Q: What are the two sequences?

A: The target is a head decoration protein from Gammaproteobacteria: MTASSSVTTFSPDNLIAGHTPPIANDTGTLITGQNLARGAVLGRIAASGKLNLCVNTAVDGSDVPVGILVEAIDASAADKICQLYVGGCFHSDELVWDATFNTDPEKVAAFDGTPIVLR

The starting design is a 67-residue minibinder: MSREDLLMIVAMLQDVKDDDPELAAEMKKLNKFNHRNKSPETSRRLIYTITMMYTEYRAARAAAALQ

Structure prediction before any mutation:
């Protein structure tokens, strides 16, 4: 992984935890106003199909995790095309969750029924 | 679950959320479980349950408005 920090260079990424299941990527539109880091857990707004940070208290459908952001994206001023993992094996402690999930036991089951496995 | 079902559930949540946030939270929990389950039969049952919760809410709301 190429480092993305303006003041530091990071070592290779630790988000990926293994090869089983295999990594699968998809593309989506990150909605205006979002500024997210690699590993952010994404939800999808039902009406528009656009992505935002998964917020546990959302009532627009984006409270349901749909994928994991591949690389940091700054969509604060405009919609941005982003890549998301929709399958693969990832370290659960490397995911970036909204604070509304801090005490939520459902995080361990968040991707049950999907090709994403958390370790 | 179809996109049409998801949009229906979201519309119900929008209608409930300010008046009965605890009911909205319960409906959301069932919807999240529906997303995670693999059984079409379980999915139909969960969607039915959410719809009935909403129908009962609307009936209670309508009854209160006649007071």
């Amino acid at each position: 992984m190429t480092a993305s920090s303006s003041v530091t260079t990071f070592s290779p990424d630790n988000l990926i935890a293994g090869h089983t299941p295999p990594i699968a990527n998809d593309t989506g539109t990150l909605i205006t106003g979002q500024n997210l880091a690699r590993g952010a857990v994404l939800g999808r707004i039902a009406a528009s199909g656009k992505l935002n940070l998964c917020v546990n208290t959302a009532v627009d459908g984006s409270d349901v995790p749909v994928g994991i952001l591949v690389e940091a994206i700054d969509a604060s001023a405009a919609d941005k095309i982003c890549q998301l993992y929709v399958g693969g094996c990832f370290h659960s402690d490397e995911l970036v969750w909204d604070a509304t999930f801090n005490t939520d036991p459902e995080k361990v089951a968040a991707f049950d029924g999907t090709p994403i496995v958390l370790r | 679950m179809s996109r049409e079902d998801l949009l229906m559930i979201v519309a119900m949540l929008q209608d409930v959320k300010d008046d009965d946030p605890e009911l909205a939270a319960e409906m959301k929990k069932l919807n999240k479980f529906n997303h995670r389950n693999k059984s079409p039969e379980t999915s139909r049952r969960l969607i039915y349950t959410i719809t009935m919760m909403y129908t009962e809410y609307r009936a209670a709301r309508a009854a209160a408005a006649l007071q």

Q: Where do they meet?

A: Mostly on target loops, around A46, A47, N56 to V64, D112 and G113, plus the helical A109 and A110. The binder's first helix lies against A46, A47, V59 and D60. Its second helix and the following loop cover the rest. All structures and binding effects here are computed, not measured.

Q: Does the binder bind the target better with H35R?

A: Yes, it is predicted to, and this becomes the current lead. On the second helix, histidine packs against target V64 and hydrogen-bonds to the P65 backbone. Arginine keeps V64, shifts the backbone bond to G61 and forms a salt bridge with D63. Its reach and positive charge probably suit this acidic loop.

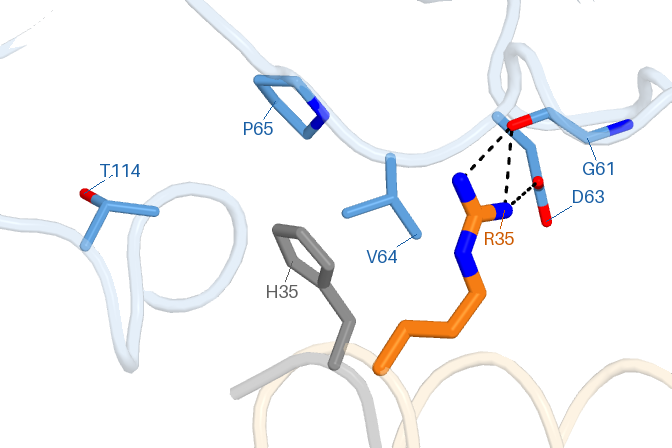
H35R near target G61, D63, V64 and P65, with the old side chain gray, the new one orange and target residues blue. These views use one predicted model apiece and draw its polar contacts as dashes; the text goes by what most predictions agree on, which may be fewer bonds.

Q: Is the K32Y variant a stronger binder than the current lead?

A: No, it is predicted to be weaker. Lysine, also on the second helix, hydrogen-bonds to target N56 and pairs with D63. Tyrosine keeps the V64 contact and reaches the A110 backbone, but that apparently cannot replace the lost polar interactions.

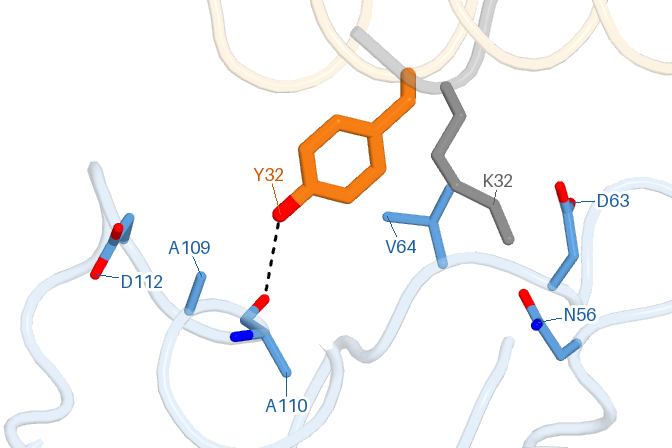
K32Y near target N56, D63, V64 and A110.

Q: What is the verdict on R35Y: tighter, looser or the same?

A: Much looser, by prediction. The variant has no reliable bound arrangement, so its contacts cannot be read. Losing arginine's hold on target G61 and D63 may matter, as may fitting a rigid ring there.

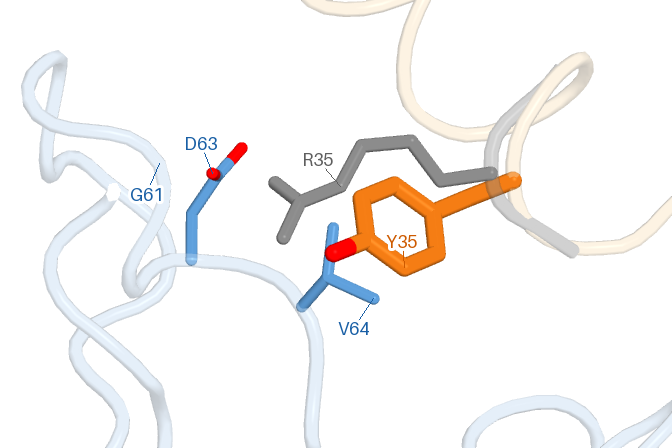
R35Y near target G61, D63 and V64.

Q: Is binding worse or better with K28P+K32R?

A: The prediction is worse. Binder K28, on the second helix, bonds to the target backbone at N56 and A58 and pairs with D63. Proline only grazes V59 and D63, and tends to disturb helices. R32 keeps its salt bridge, so proline is the likelier cause, though this trial cannot separate them.

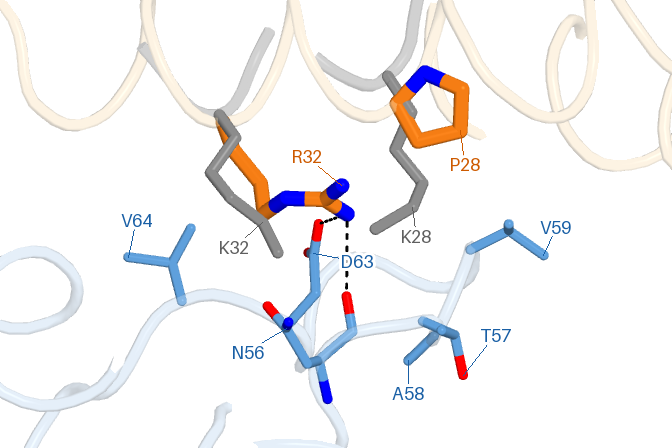
K28P+K32R beside the target loop, including N56, A58, V59 and D63.

Q: Does L6V improve binding?

A: No, predicted binding is worse. Leucine on the first helix rests against target A46, which the shorter valine hardly reaches. Binder V10 picks up contact with A46, apparently without compensating.

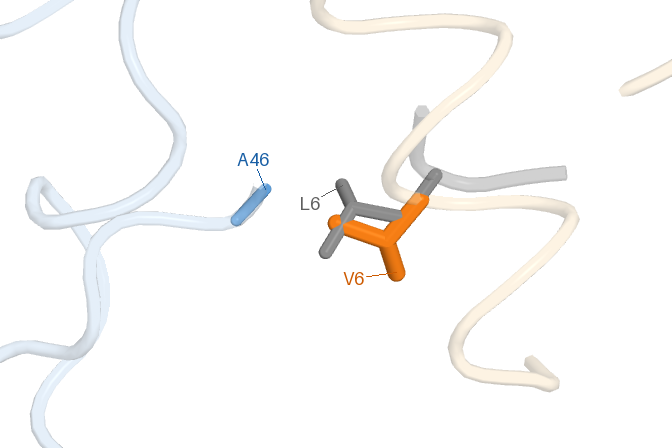
L6V beside target A46.

Q: Is K38Y stronger than the current lead?

A: No, it is computed to be about equivalent. Lysine, in the loop after the second helix, touches target G113, while tyrosine finds no lasting partner. That contact seems to contribute little.

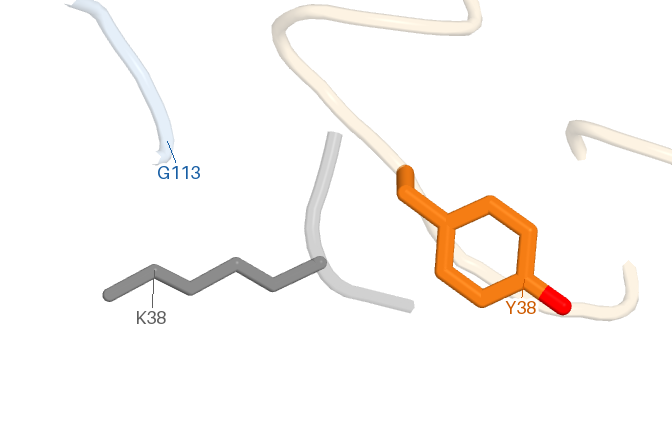
K38Y near target G113.

Q: Tighter, looser or the same with K32R alone?

A: About the same in the prediction. Arginine preserves lysine's hydrogen bonding to target N56, salt bridge with D63 and packing on V64, so either positive side chain seems to serve. This also points to proline as the problem in K28P+K32R.

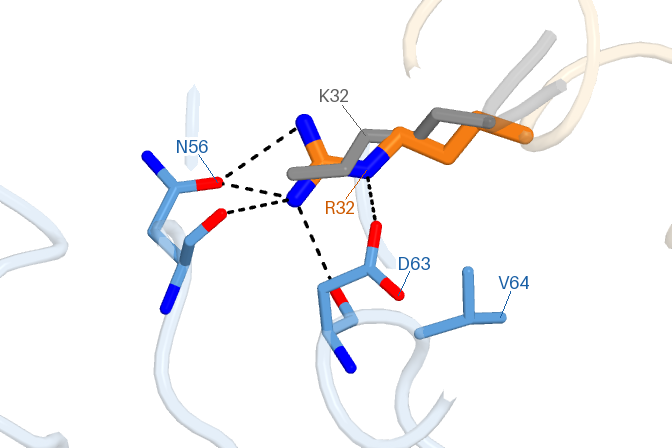
K32R near target N56, D63 and V64.

Q: Is binding worse or better with R3Q?

A: Neither; predicted binding is essentially unchanged. Arginine, early in the first helix, hydrogen-bonds to the backbone of target A46 and A47. Glutamine keeps the A46 bond, suggesting that a neutral polar side chain is enough.

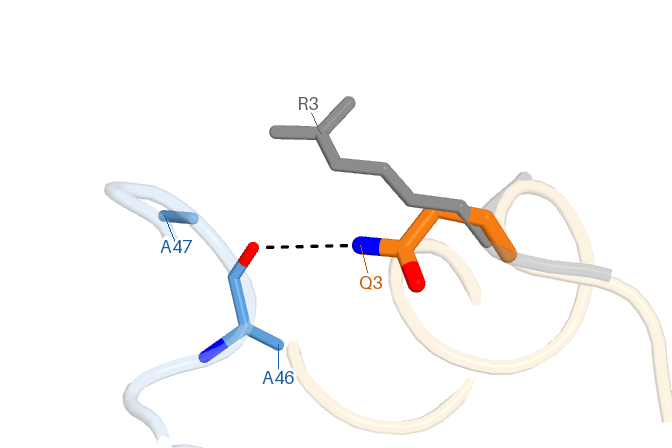
R3Q near target A46 and A47.

Q: Does the binder do better with K17E+K28M?

A: Yes, it is predicted to bind better, and both edits join H35R in the current lead. Position 17, on the first helix, touches target V59 before and after. Methionine at 28 gives up lysine's backbone bonds and D63 salt bridge while still packing against T57 and V59. A nonpolar side chain may be cheaper to bury there, but neither edit can be credited alone.

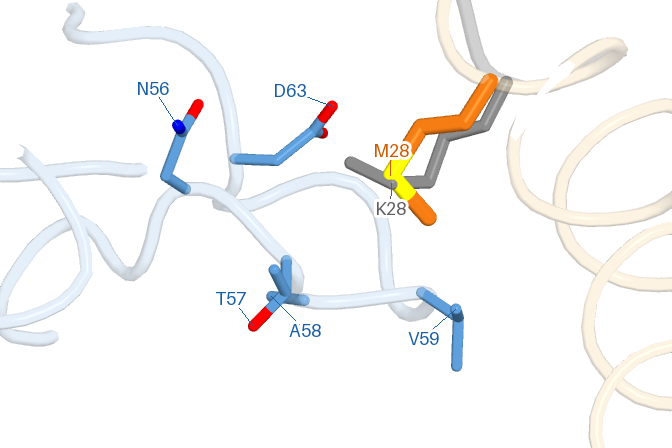
K28M, from K17E+K28M, near target T57, V59 and D63.

Q: Is the M28L variant stronger than the current lead?

A: Yes, it is predicted to be stronger and becomes the current lead. Methionine lies against target T57 and V59; leucine lies against T57 and D63, while binder L13 now meets V59. The less flexible leucine may settle more readily against the loop.

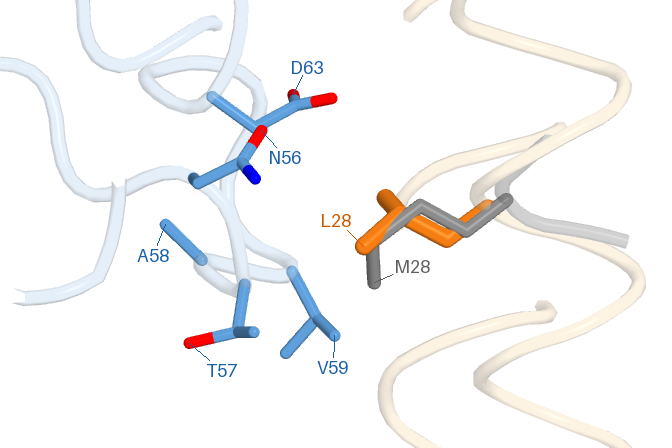
M28L near target T57, V59 and D63.

Q: What is the verdict on V10K?

A: Far looser predicted binding, with no dependable placement on the target. Valine on the first helix packs against target D60. Lysine might seem a natural partner for aspartate, but there is plausibly too little room for a long, charged side chain.

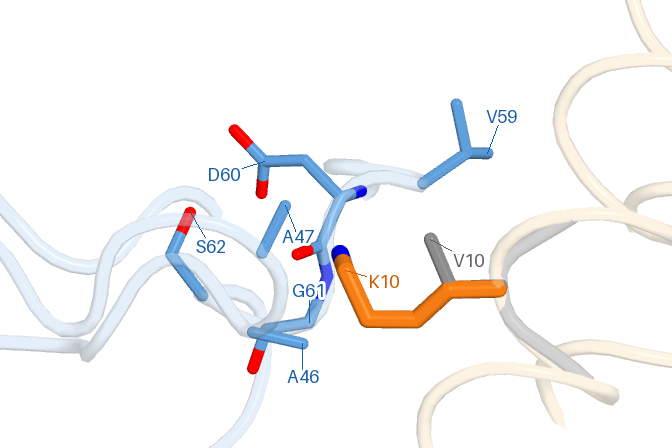
V10K laid onto the earlier design's pose, near target A46, V59, D60 and G61.

Q: Is binding worse or better with E17D?

A: Neither, as modelled. Both acidic side chains touch target V59, so the difference in length appears unimportant.

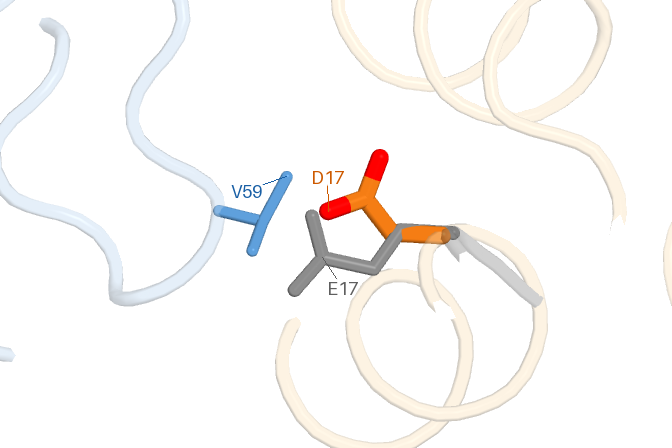
E17D beside target V59.

Q: Does R3I+L28F bind the target better?

A: No, it is predicted to bind worse. Isoleucine loses arginine's backbone bonds to target A46 and A47 and only brushes A46. Phenylalanine keeps T57 and D63 and adds V59, but binder L13 and Q14 stop packing against V59. The lost bonds, crowding by the ring, or both could be responsible.

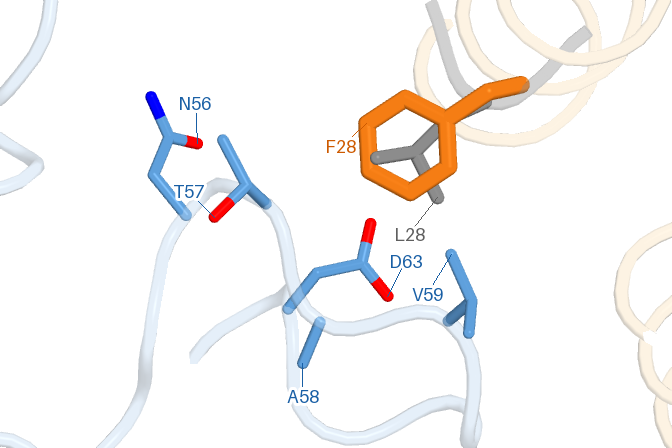
L28F, from R3I+L28F, near target T57, V59 and D63.

Q: Is V10S+E17L stronger than the current lead?

A: No, weaker by prediction. Serine keeps valine's contact with target D60 and adds a hydrogen bond to the V59 backbone. Leucine touches V59, as glutamate does. The contacts do not explain the decline, and either edit could cause it.

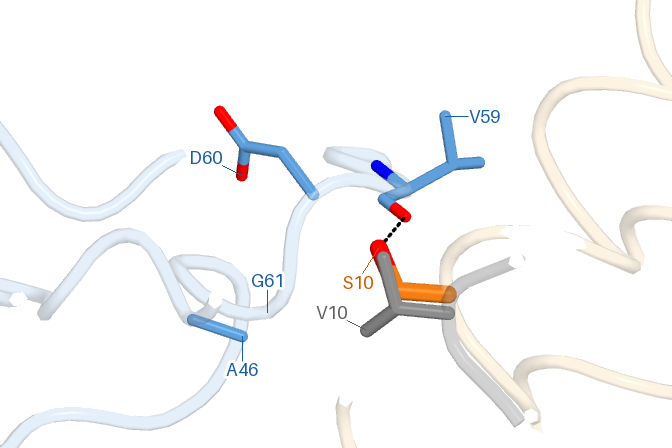
V10S, from V10S+E17L, near target V59 and D60.

Q: Tighter, looser or the same with L28M+R35M?

A: Much looser in the prediction. M28 keeps leucine's contacts and adds target V59. M35 retains only V64, losing the G61 bond and D63 salt bridge. That loss probably matters most, although methionine at 28 already trails leucine on its own.

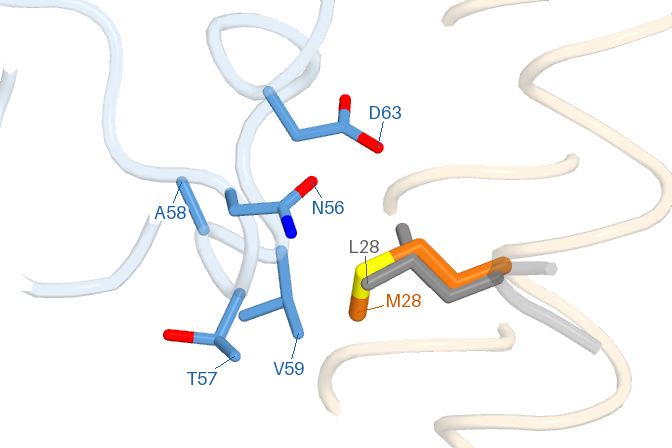
L28M, from L28M+R35M, near target T57, V59 and D63.

Q: Is binding worse or better with L6I?

A: Worse, as computed. Isoleucine scarcely meets target A46, and binder L28 loses contact with D63. Like valine, isoleucine branches close to the backbone, so leucine's shape seems to matter beyond its size.

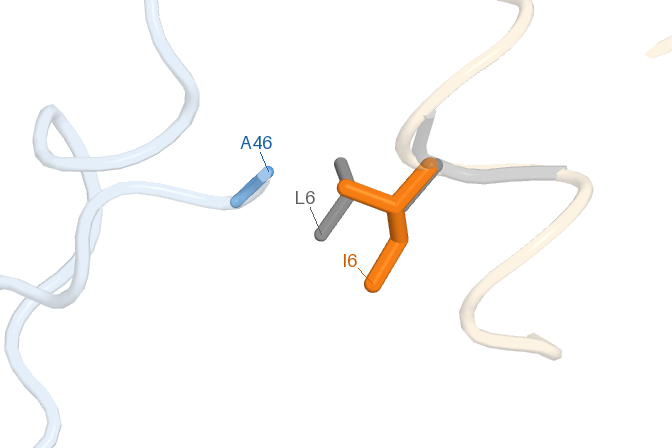
L6I beside target A46.

Q: Which design is best overall?

A: The one carrying K17E+K28L+H35R. It is predicted to bind far better than the start, with a confidently modelled interface. Its sequence is: MSREDLLMIVAMLQDVEDDDPELAAEMLKLNKFNRRNKSPETSRRLIYTITMMYTEYRAARAAAALQ

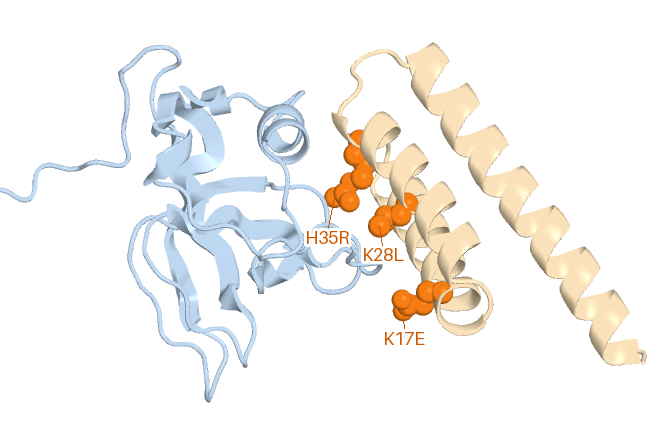
The final complex, with the target pale blue, the binder pale orange and side chains that differ from the start as orange spheres.

Q: What does this target want from a binder?

A: The predictions favor positive side chains around target D63: arginine at binder position 35, and lysine or arginine at 32, which also bonds to N56. They favor leucine at 28 against T57, leucine at 6 against A46, and keeping the compact valine at 10 against D60. Binder L13 and Q14 cover target V59, and R36 meets A109 and D112, though none of these is varied.

There is more freedom elsewhere: position 3 accepts arginine or glutamine, 17 either acidic residue, and 38 lysine or tyrosine. The predictions argue against tyrosine at 32 or 35, lysine at 10, and valine or isoleucine at 6. Proline or phenylalanine at 28 and methionine at 35 also look unfavorable, though each appears only alongside another edit.